A mostly nonpolar protein surface poses a problem of fit: a binder must cover its greasy side chains without shutting the nearby polar groups away from both water and a partner. The site here, on a sequence from a bacterial PAS/PAC sensor hybrid histidine kinase, combines a helix rich in hydrophobic residues with a proline-containing loop that runs into another helix.

Target sequence: MDKIQGHGERVLIVEGDQAVRQMALQMVRFLGYSVTAVASGEEAVSYLERNPTHLVMLDMHLNPGLNGCETYERVLAVRPGQPAIVVSACAEMGEVSRAMDLGVSHFVQKPFTIHELGSAIQAALAEGGQALNRW

Starting binder, a 72-residue minibinder: MSEEERKKAFSDILIDYIKYLAAELKRMKKNGSSSKETRKIRRYLEEAIEELEETGLDSPDAKKVRKLVKSV

Structure prediction before any mutation:
């Protein structure tokens, strides 16, 4: 646990399934992050228009409405270079590949453990710091 | 947060996680999923139970979730 502990970084969870969303919220909050969770891609884009966020945790399956890739494209339009990880079931690997091409740094497969989630978040935040160094 | 409070919080997360995994496994079995298709979720469920036991906490919720796991 100590190896994957956050330090208050702001994380936005985008997950349509209420049970998964609540579970992920509790996990990420326990890891020491400042967490907001929304149920749709549309809500995520609206939130990010007004609220800078260190990392977006994005479910690839966001039915109905925008899917995960469509959501991330719109996120990038309002927050260029927004660090993100994606969460997906095995059957969505083509969409995961598309998201990685768009700039998502890490993928977490469902079902996931708190350790898997924490490790992906840490790695993605470290890459975000590298982006700042290029500026 | 004290070490006891942090252990309790982790235990509560494990309990919710186990409930989620058990519900998902039940849904998959009801929908005709094979043992190959459920292998990962069954492994994670076993691991989560082991982690819960390692906390040493035996709350009413922990007892309920152990019973739930036996029923799936």
């Amino acid at each position: 646990m100590d190896k994957i502990q956050g330090h208050g970084e702001r994380v936005l969870i985008v997950e349509g399934d209420q049970a998964v969303r609540q579970m992920a919220l509790q996990m990420v909050r326990f890891l020491g992050y400042s967490v907001t969770a929304v149920a749709s891609g549309e809500e995520a884009v609206s939130y990010l228009e007004r609220n800078p966020t260190h990392l977006v945790m994005l479910d690839m399956h966001l039915n109905p409405g925008l899917n995960g890739c469509e959501t991330y494209e719109r996120v990038l339009a309002v927050r260029p270079g927004q660090p993100a990880i994606v969460v997906s079931a095995c059957a969505e690997m083509g969409e995961v590949s598309r998201a990685m091409d768009l700039g998502v740094s890490h993928f977490v497969q469902k079902p996931f453990t708190i350790h898997e989630l924490g490790s992906a978040i840490q790695a993605a935040l470290a890459e975000g710091g590298q982006a700042l160094n290029r500026w | 947060m004290s070490e006891e409070e942090r252990k309790k919080a982790f235990s509560d997360i494990l309990i919710d996680y186990i409930k989620y995994l058990a519900a998902e496994l039940k849904r998959m079995k009801k929908n005709g999923s094979s043992s190959k298709e459920t292998r990962k979720i069954r492994r994670y469920l076993e691991e989560a139970i082991e982690e819960l036991e390692e906390t040493g906490l035996d709350s009413p919720d922990a007892k309920k979730v152990r019973k739930l796991v036996k029923s799936v």

All structures and binding outcomes here come from computational prediction, and none is measured.

At the start, the binder's first helix lays Arg6, Ala9, Phe10 and Ile13 around the target's Phe30, with Tyr17 and Tyr20 farther along near the target's Met23. Binder Leu21 and the second helix's Lys40, Ile41 and Tyr44 gather at the target's Pro111. Each round mutates the best binder so far, called the parent, and is judged against it.

Round 1, A9T+T38K+Y44D+E46D, gives a large predicted loss. Binder Tyr44 lies along the target's Pro111, Phe112 and Thr113 and hydrogen-bonds to Glu116, whereas the short Asp44 only grazes Pro111. Thr9 still meets the target's Phe30, and binder positions 38 and 46 make no stable contact. Position 44 is the likeliest cause, though this combination cannot prove it.

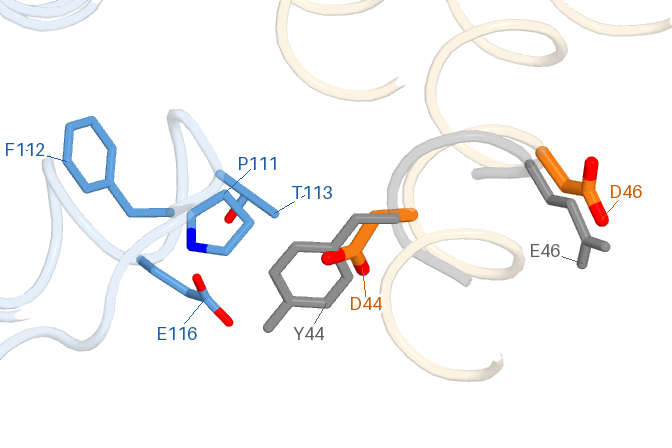
Y44D and E46D with target Pro111, Phe112, Thr113 and Glu116; in the close-ups, old side chains are gray, new ones orange and target residues blue. In every panel, a dashed line is a polar contact in that particular model; the description keeps to bonds found in a majority of the models.

In round 2, R6V+F10Q+K40R+Y44N, predicted affinity is far lower. The model cannot place the binder reliably, so there are no new contacts to read. Binder Arg6, Phe10 and Tyr44 are all replaced, and disturbing both ends of the interface may be too much.

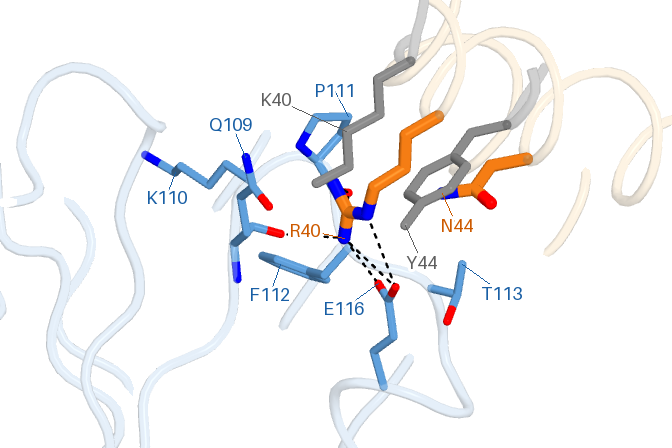
Y44N and K40R with target Gln109 through Thr113 and Glu116.

Round 3, R6N+I13W+Y17I+K40T, is predicted to impair binding. The binder sits differently: Trp13 takes over Tyr17's contacts with the target's Met23, Met27 and Phe112, including the hydrogen bond to the Phe112 backbone. Ile17 moves to the target's Met27 and Phe30, while Asn6 and Thr40 find no steady partner. The bulky indole may not fit where isoleucine does, but its effect is not isolated.

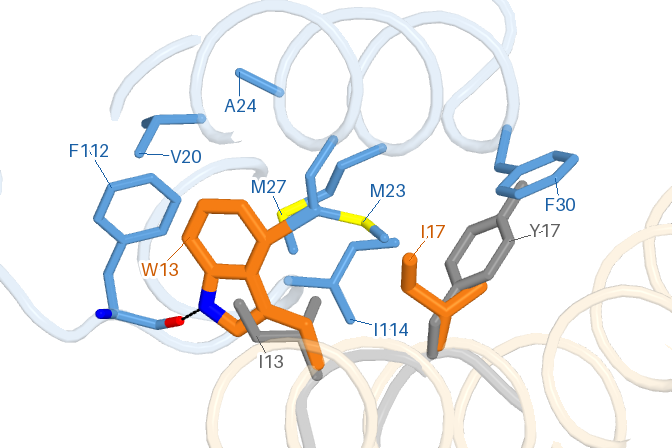
I13W and Y17I with target Met23, Met27, Phe30 and Phe112, the old binder laid onto the new pose.

With Y44F alone in round 4, the binder is much less likely to bind, by the model. Removing the hydroxyl ends the hydrogen bond to the target's Glu116, and the ring withdraws from Phe112 and Thr113, keeping only Pro111. In this parent, the polar tip seems to hold the ring along the loop.

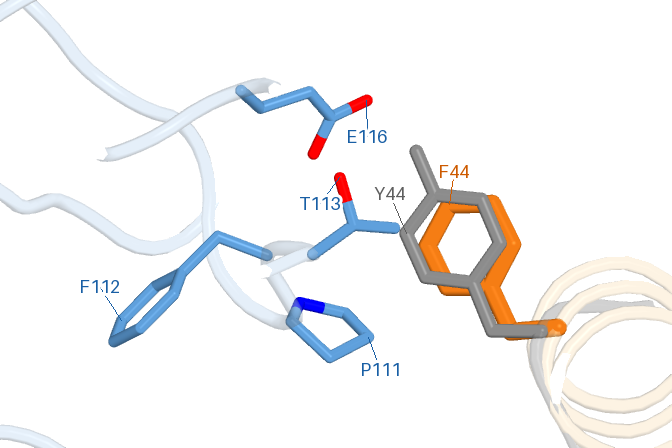
Y44F with target Pro111, Phe112, Thr113 and Glu116.

Round 5, A9M, leaves predicted affinity about the same. Methionine rests on the target's Phe30 just as alanine does, and its extra length reaches no new partner. The parent keeps Ala9.

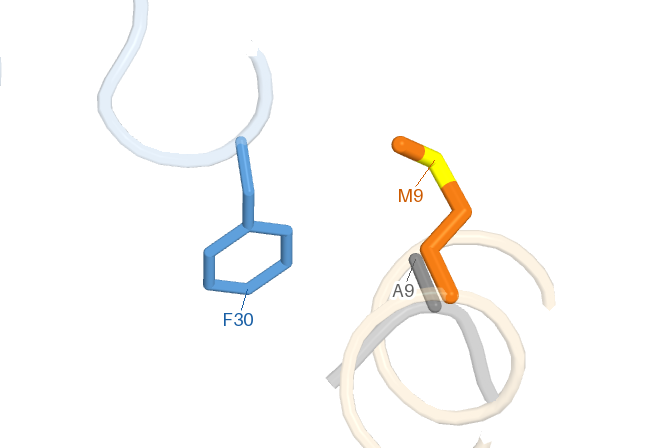
A9M with target Phe30.

Round 6 combines R6E+I13F+Y17H+K40N, for a large predicted loss. No trustworthy arrangement emerges. Reversing the charge at binder position 6 could disrupt Arg6's hydrogen bond to the target's Gln5, and a ring at 13 could crowd the target's Met27, but neither explanation can be checked.

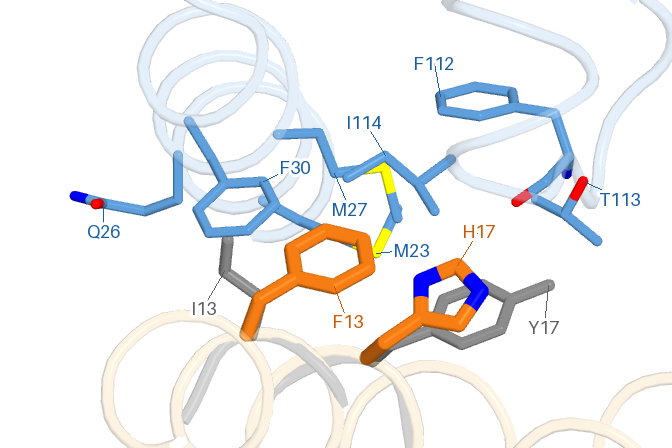
Y17H and I13F with target Met23, Gln26, Met27, Phe30 and Phe112, the variant laid onto the earlier pose.

K40R, in round 7, makes little difference to predicted binding. Binder Lys40 leans on the target's Pro111; arginine instead touches Gln109 and hydrogen-bonds to the Pro111 backbone. At an exposed edge, such a bond may be worth little more than the water it replaces. Lys40 stays.

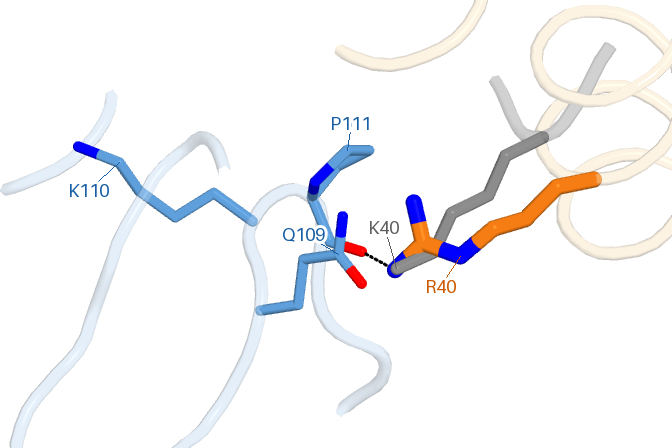
K40R with target Gln109, Lys110 and Pro111.

Round 8, Y17F+Y20E+L21Q+K40A, is predicted to impair binding severely. The binding position becomes uncertain. Binder Tyr20 and Leu21 cover the target's Val20, Met23 and Pro111 in the parent, so making both polar plausibly costs hydrophobic burial. Phe17 also lacks the hydroxyl for a side-chain hydrogen bond.

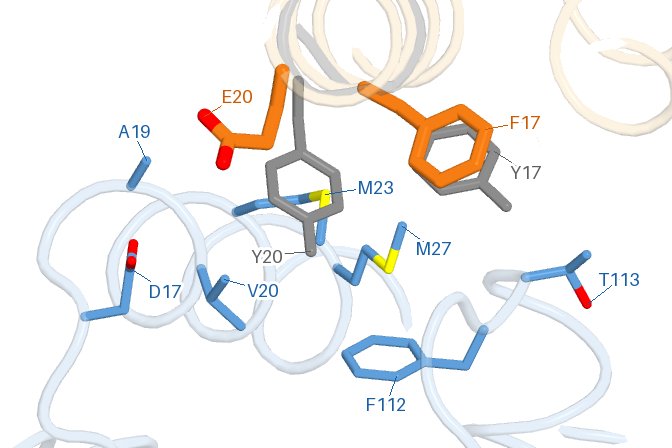
Y17F and Y20E with target Val20, Met23, Met27 and Phe112, the variant laid onto the earlier pose.

In round 9, Y44D by itself makes predicted affinity far lower. Aspartate only brushes the target's Pro111 and Thr113 and brings a like charge toward Glu116. A new salt bridge from binder Lys40 to that glutamate does not compensate. This mutation is thus enough for a loss like that of round 1, and together with Y44F it suggests a need for both tyrosine's ring and its hydroxyl.

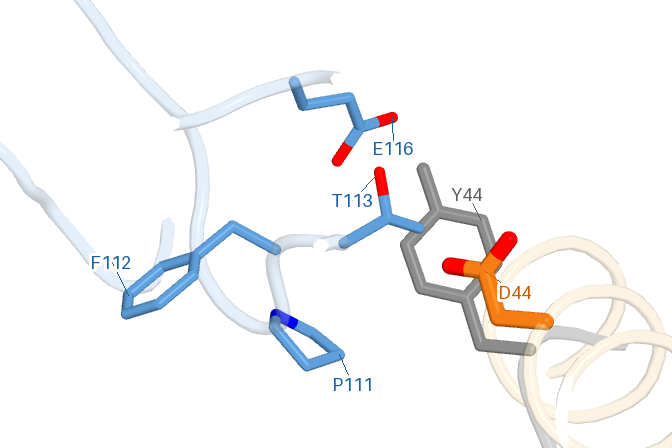
Y44D with target Pro111, Phe112, Thr113 and Glu116.

Round 10, A9M+F10N+L21V+I41W, yields a predicted loss. Binder Asn10 keeps the target's Phe30 but loses Met1, the shorter Val21 hardly reaches Pro111, and Trp41 spreads over Lys110 and Pro111. Since A9M is neutral alone, the cost probably lies among the other mutations, perhaps in the thinner nonpolar cover at 10 and 21.

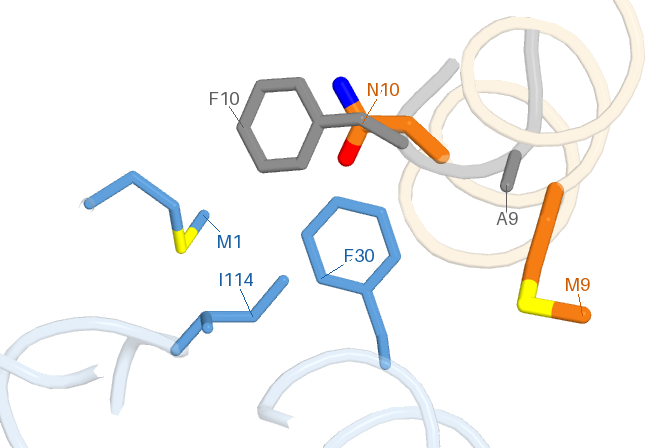
F10N and A9M with target Met1, Phe30 and Ile114.

Round 11, E47N, is predicted to improve binding. Neither residue at this position on the binder's second helix contacts the target steadily. Elsewhere, binder Lys40 leaves the target's Pro111 and Tyr44 leaves Phe112, so the contacts do not explain the gain. Less long-range repulsion from the target's Glu116 is one possibility. This design becomes the parent.

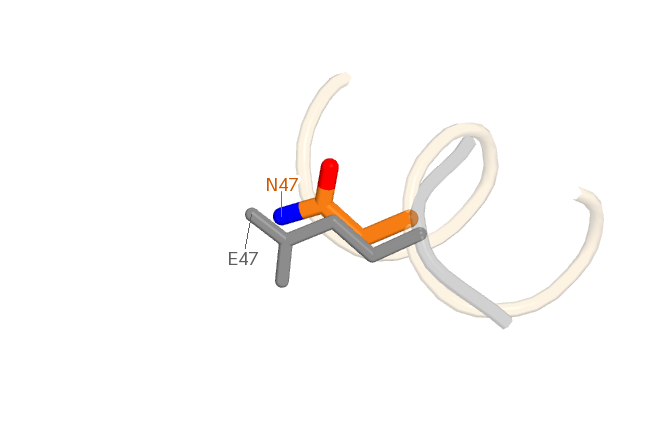
E47N, with no target residue close enough to be drawn.

With D16L in round 12, predicted affinity is essentially unchanged. Binder Asp16 skims the target's Gln26, while leucine settles against both Met23 and Gln26. Added nonpolar contact at this margin apparently counts for little, and Asp16 remains.

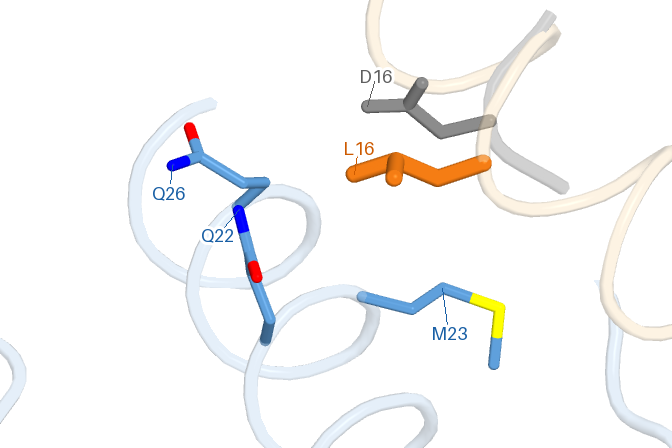
D16L with target Gln22, Met23 and Gln26.

Round 13, Y17Q+E51D+E53R+K64E, brings a predicted gain. Where binder Tyr17 hydrogen-bonds to the target's Phe112 backbone, Gln17 bonds to the Ile114 backbone, keeping Met27 and meeting Thr113. Binder Tyr20 now lies against the target's Pro111 and Phe112, and Glu24 reaches Pro111 as Tyr44 leaves it. Asp51, Arg53 and Glu64 have no lasting target contact. A slimmer residue at 17 may let the first helix settle onto the loop, but no mutation here can be credited alone. All four carry forward.

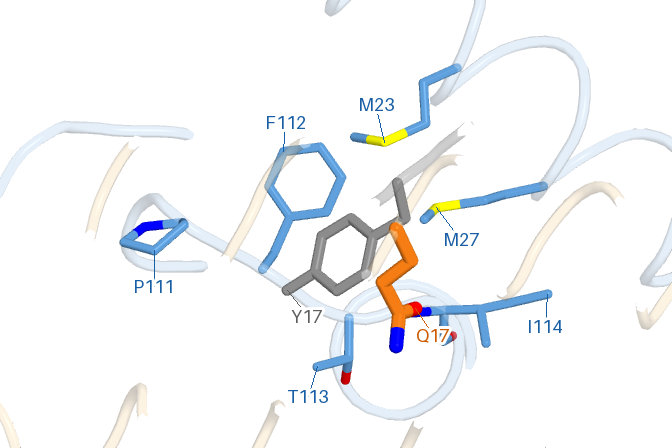
Y17Q with target Met23, Met27 and Pro111 through Ile114.

Y20F, in round 14, makes the binder far less likely to bind, by the model. The ring abandons the target's Pro111 and Phe112 for Ala19 and Val20, keeping Met23. Binder Gln17 loses its backbone hydrogen bond, and Glu24 leaves the target's Pro111. Tyr20 shows no hydrogen bond to the target, so the hydroxyl's role is unclear, but it may orient the ring toward the loop. The parent retains tyrosine.

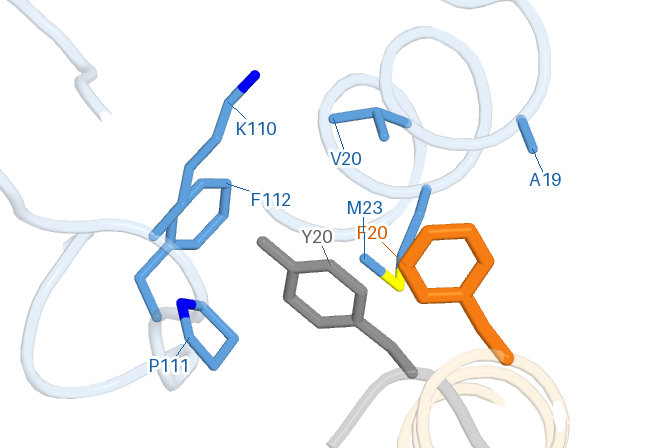
Y20F with target Ala19, Val20, Met23, Pro111 and Phe112.

In round 15, Q17E, predicted affinity is higher. Glutamate keeps glutamine's contacts with the target's Met27 and Thr113 and its hydrogen bond to the Ile114 backbone. Ile114 lies at the start of a helix, where free backbone NH groups tend to welcome a negative charge, which may explain the gain. Binder Tyr44 loses its hydrogen bond to the target's Glu116, so that bond is not indispensable in this setting. Glu17 joins the parent.

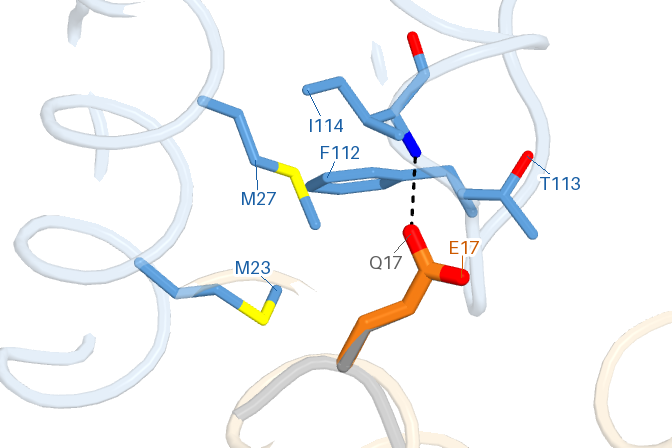
Q17E with target Met27, Thr113 and Ile114.

Round 16, D12A, has no appreciable effect on predicted binding. Neither side chain at this position on the binder's first helix engages the target, and the parent is left as it is.

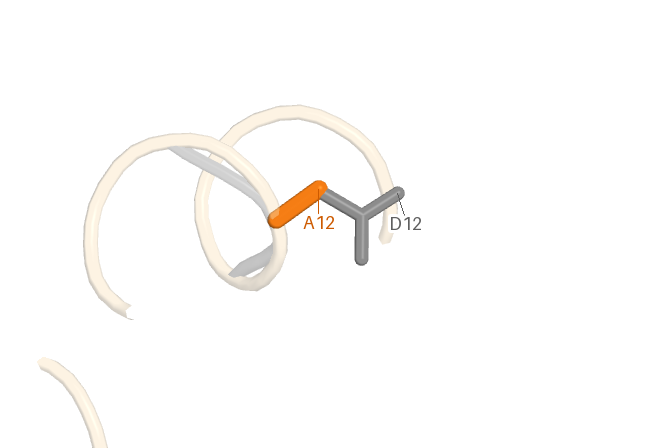
D12A, with no target residue close enough to be drawn.

Round 17, D51E, leaves the binder about as likely to bind, by the model. Asp51 at most grazes the target's His115, whereas the longer glutamate rests against it and forms a hydrogen bond. This peripheral bond seems to add little, and the reversion suggests that E51D contributes little to round 13's predicted gain. Asp51 is kept.

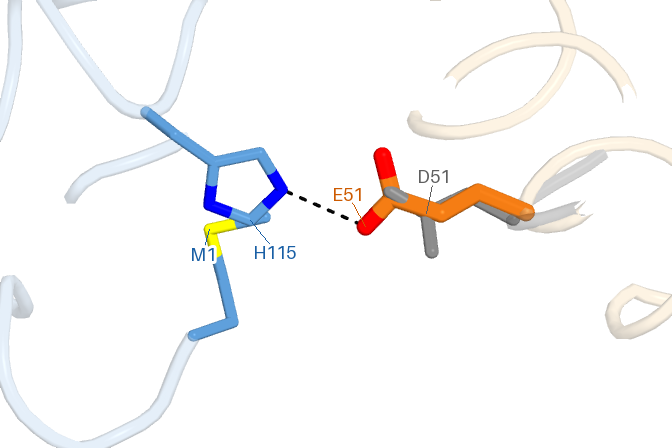
D51E with target Met1 and His115.

The best design overall is the parent from round 15, carrying Y17E+E47N+E51D+E53R+K64E relative to the start. Its predicted affinity is far higher than the starting binder's, and its interface is modelled with confidence.

Final binder: MSEEERKKAFSDILIDEIKYLAAELKRMKKNGSSSKETRKIRRYLENAIEDLRETGLDSPDAKEVRKLVKSV

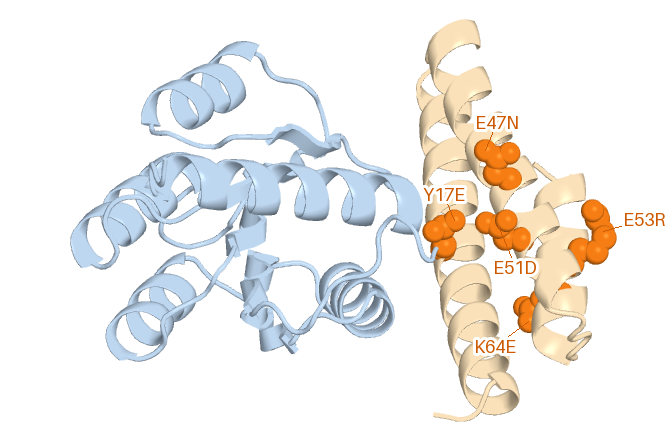
The whole final complex, with the target in pale blue, the binder in pale orange and side chains that differ from the start as orange spheres.

For this target, the predictions favor a helix that covers the hydrophobic patch and offers an acceptor to the Ile114 backbone. Glutamate at binder position 17 does the latter best among the residues tried. Tyrosine is favored at 20, against the target's Met23, Pro111 and Phe112, and at 44, against Thr113 and Glu116. Binder Arg6, Phe10 and Ile13 surround the target's Phe30, while Leu21, Glu24 and Ile41 enclose Pro111. Keeping these as they are, mostly nonpolar, is the cautious choice, since none is tested alone. Asparagine is preferred to glutamate at 47, although it makes no steady contact.

The predictions argue against phenylalanine in place of either tyrosine, against aspartate at 44 and, less directly, against large rings at 13 or polar replacements at 10 and 21. The single mutations tried at binder positions 9, 12, 16, 40 and 51 are tolerated, but even those that add contacts bring no predicted gain.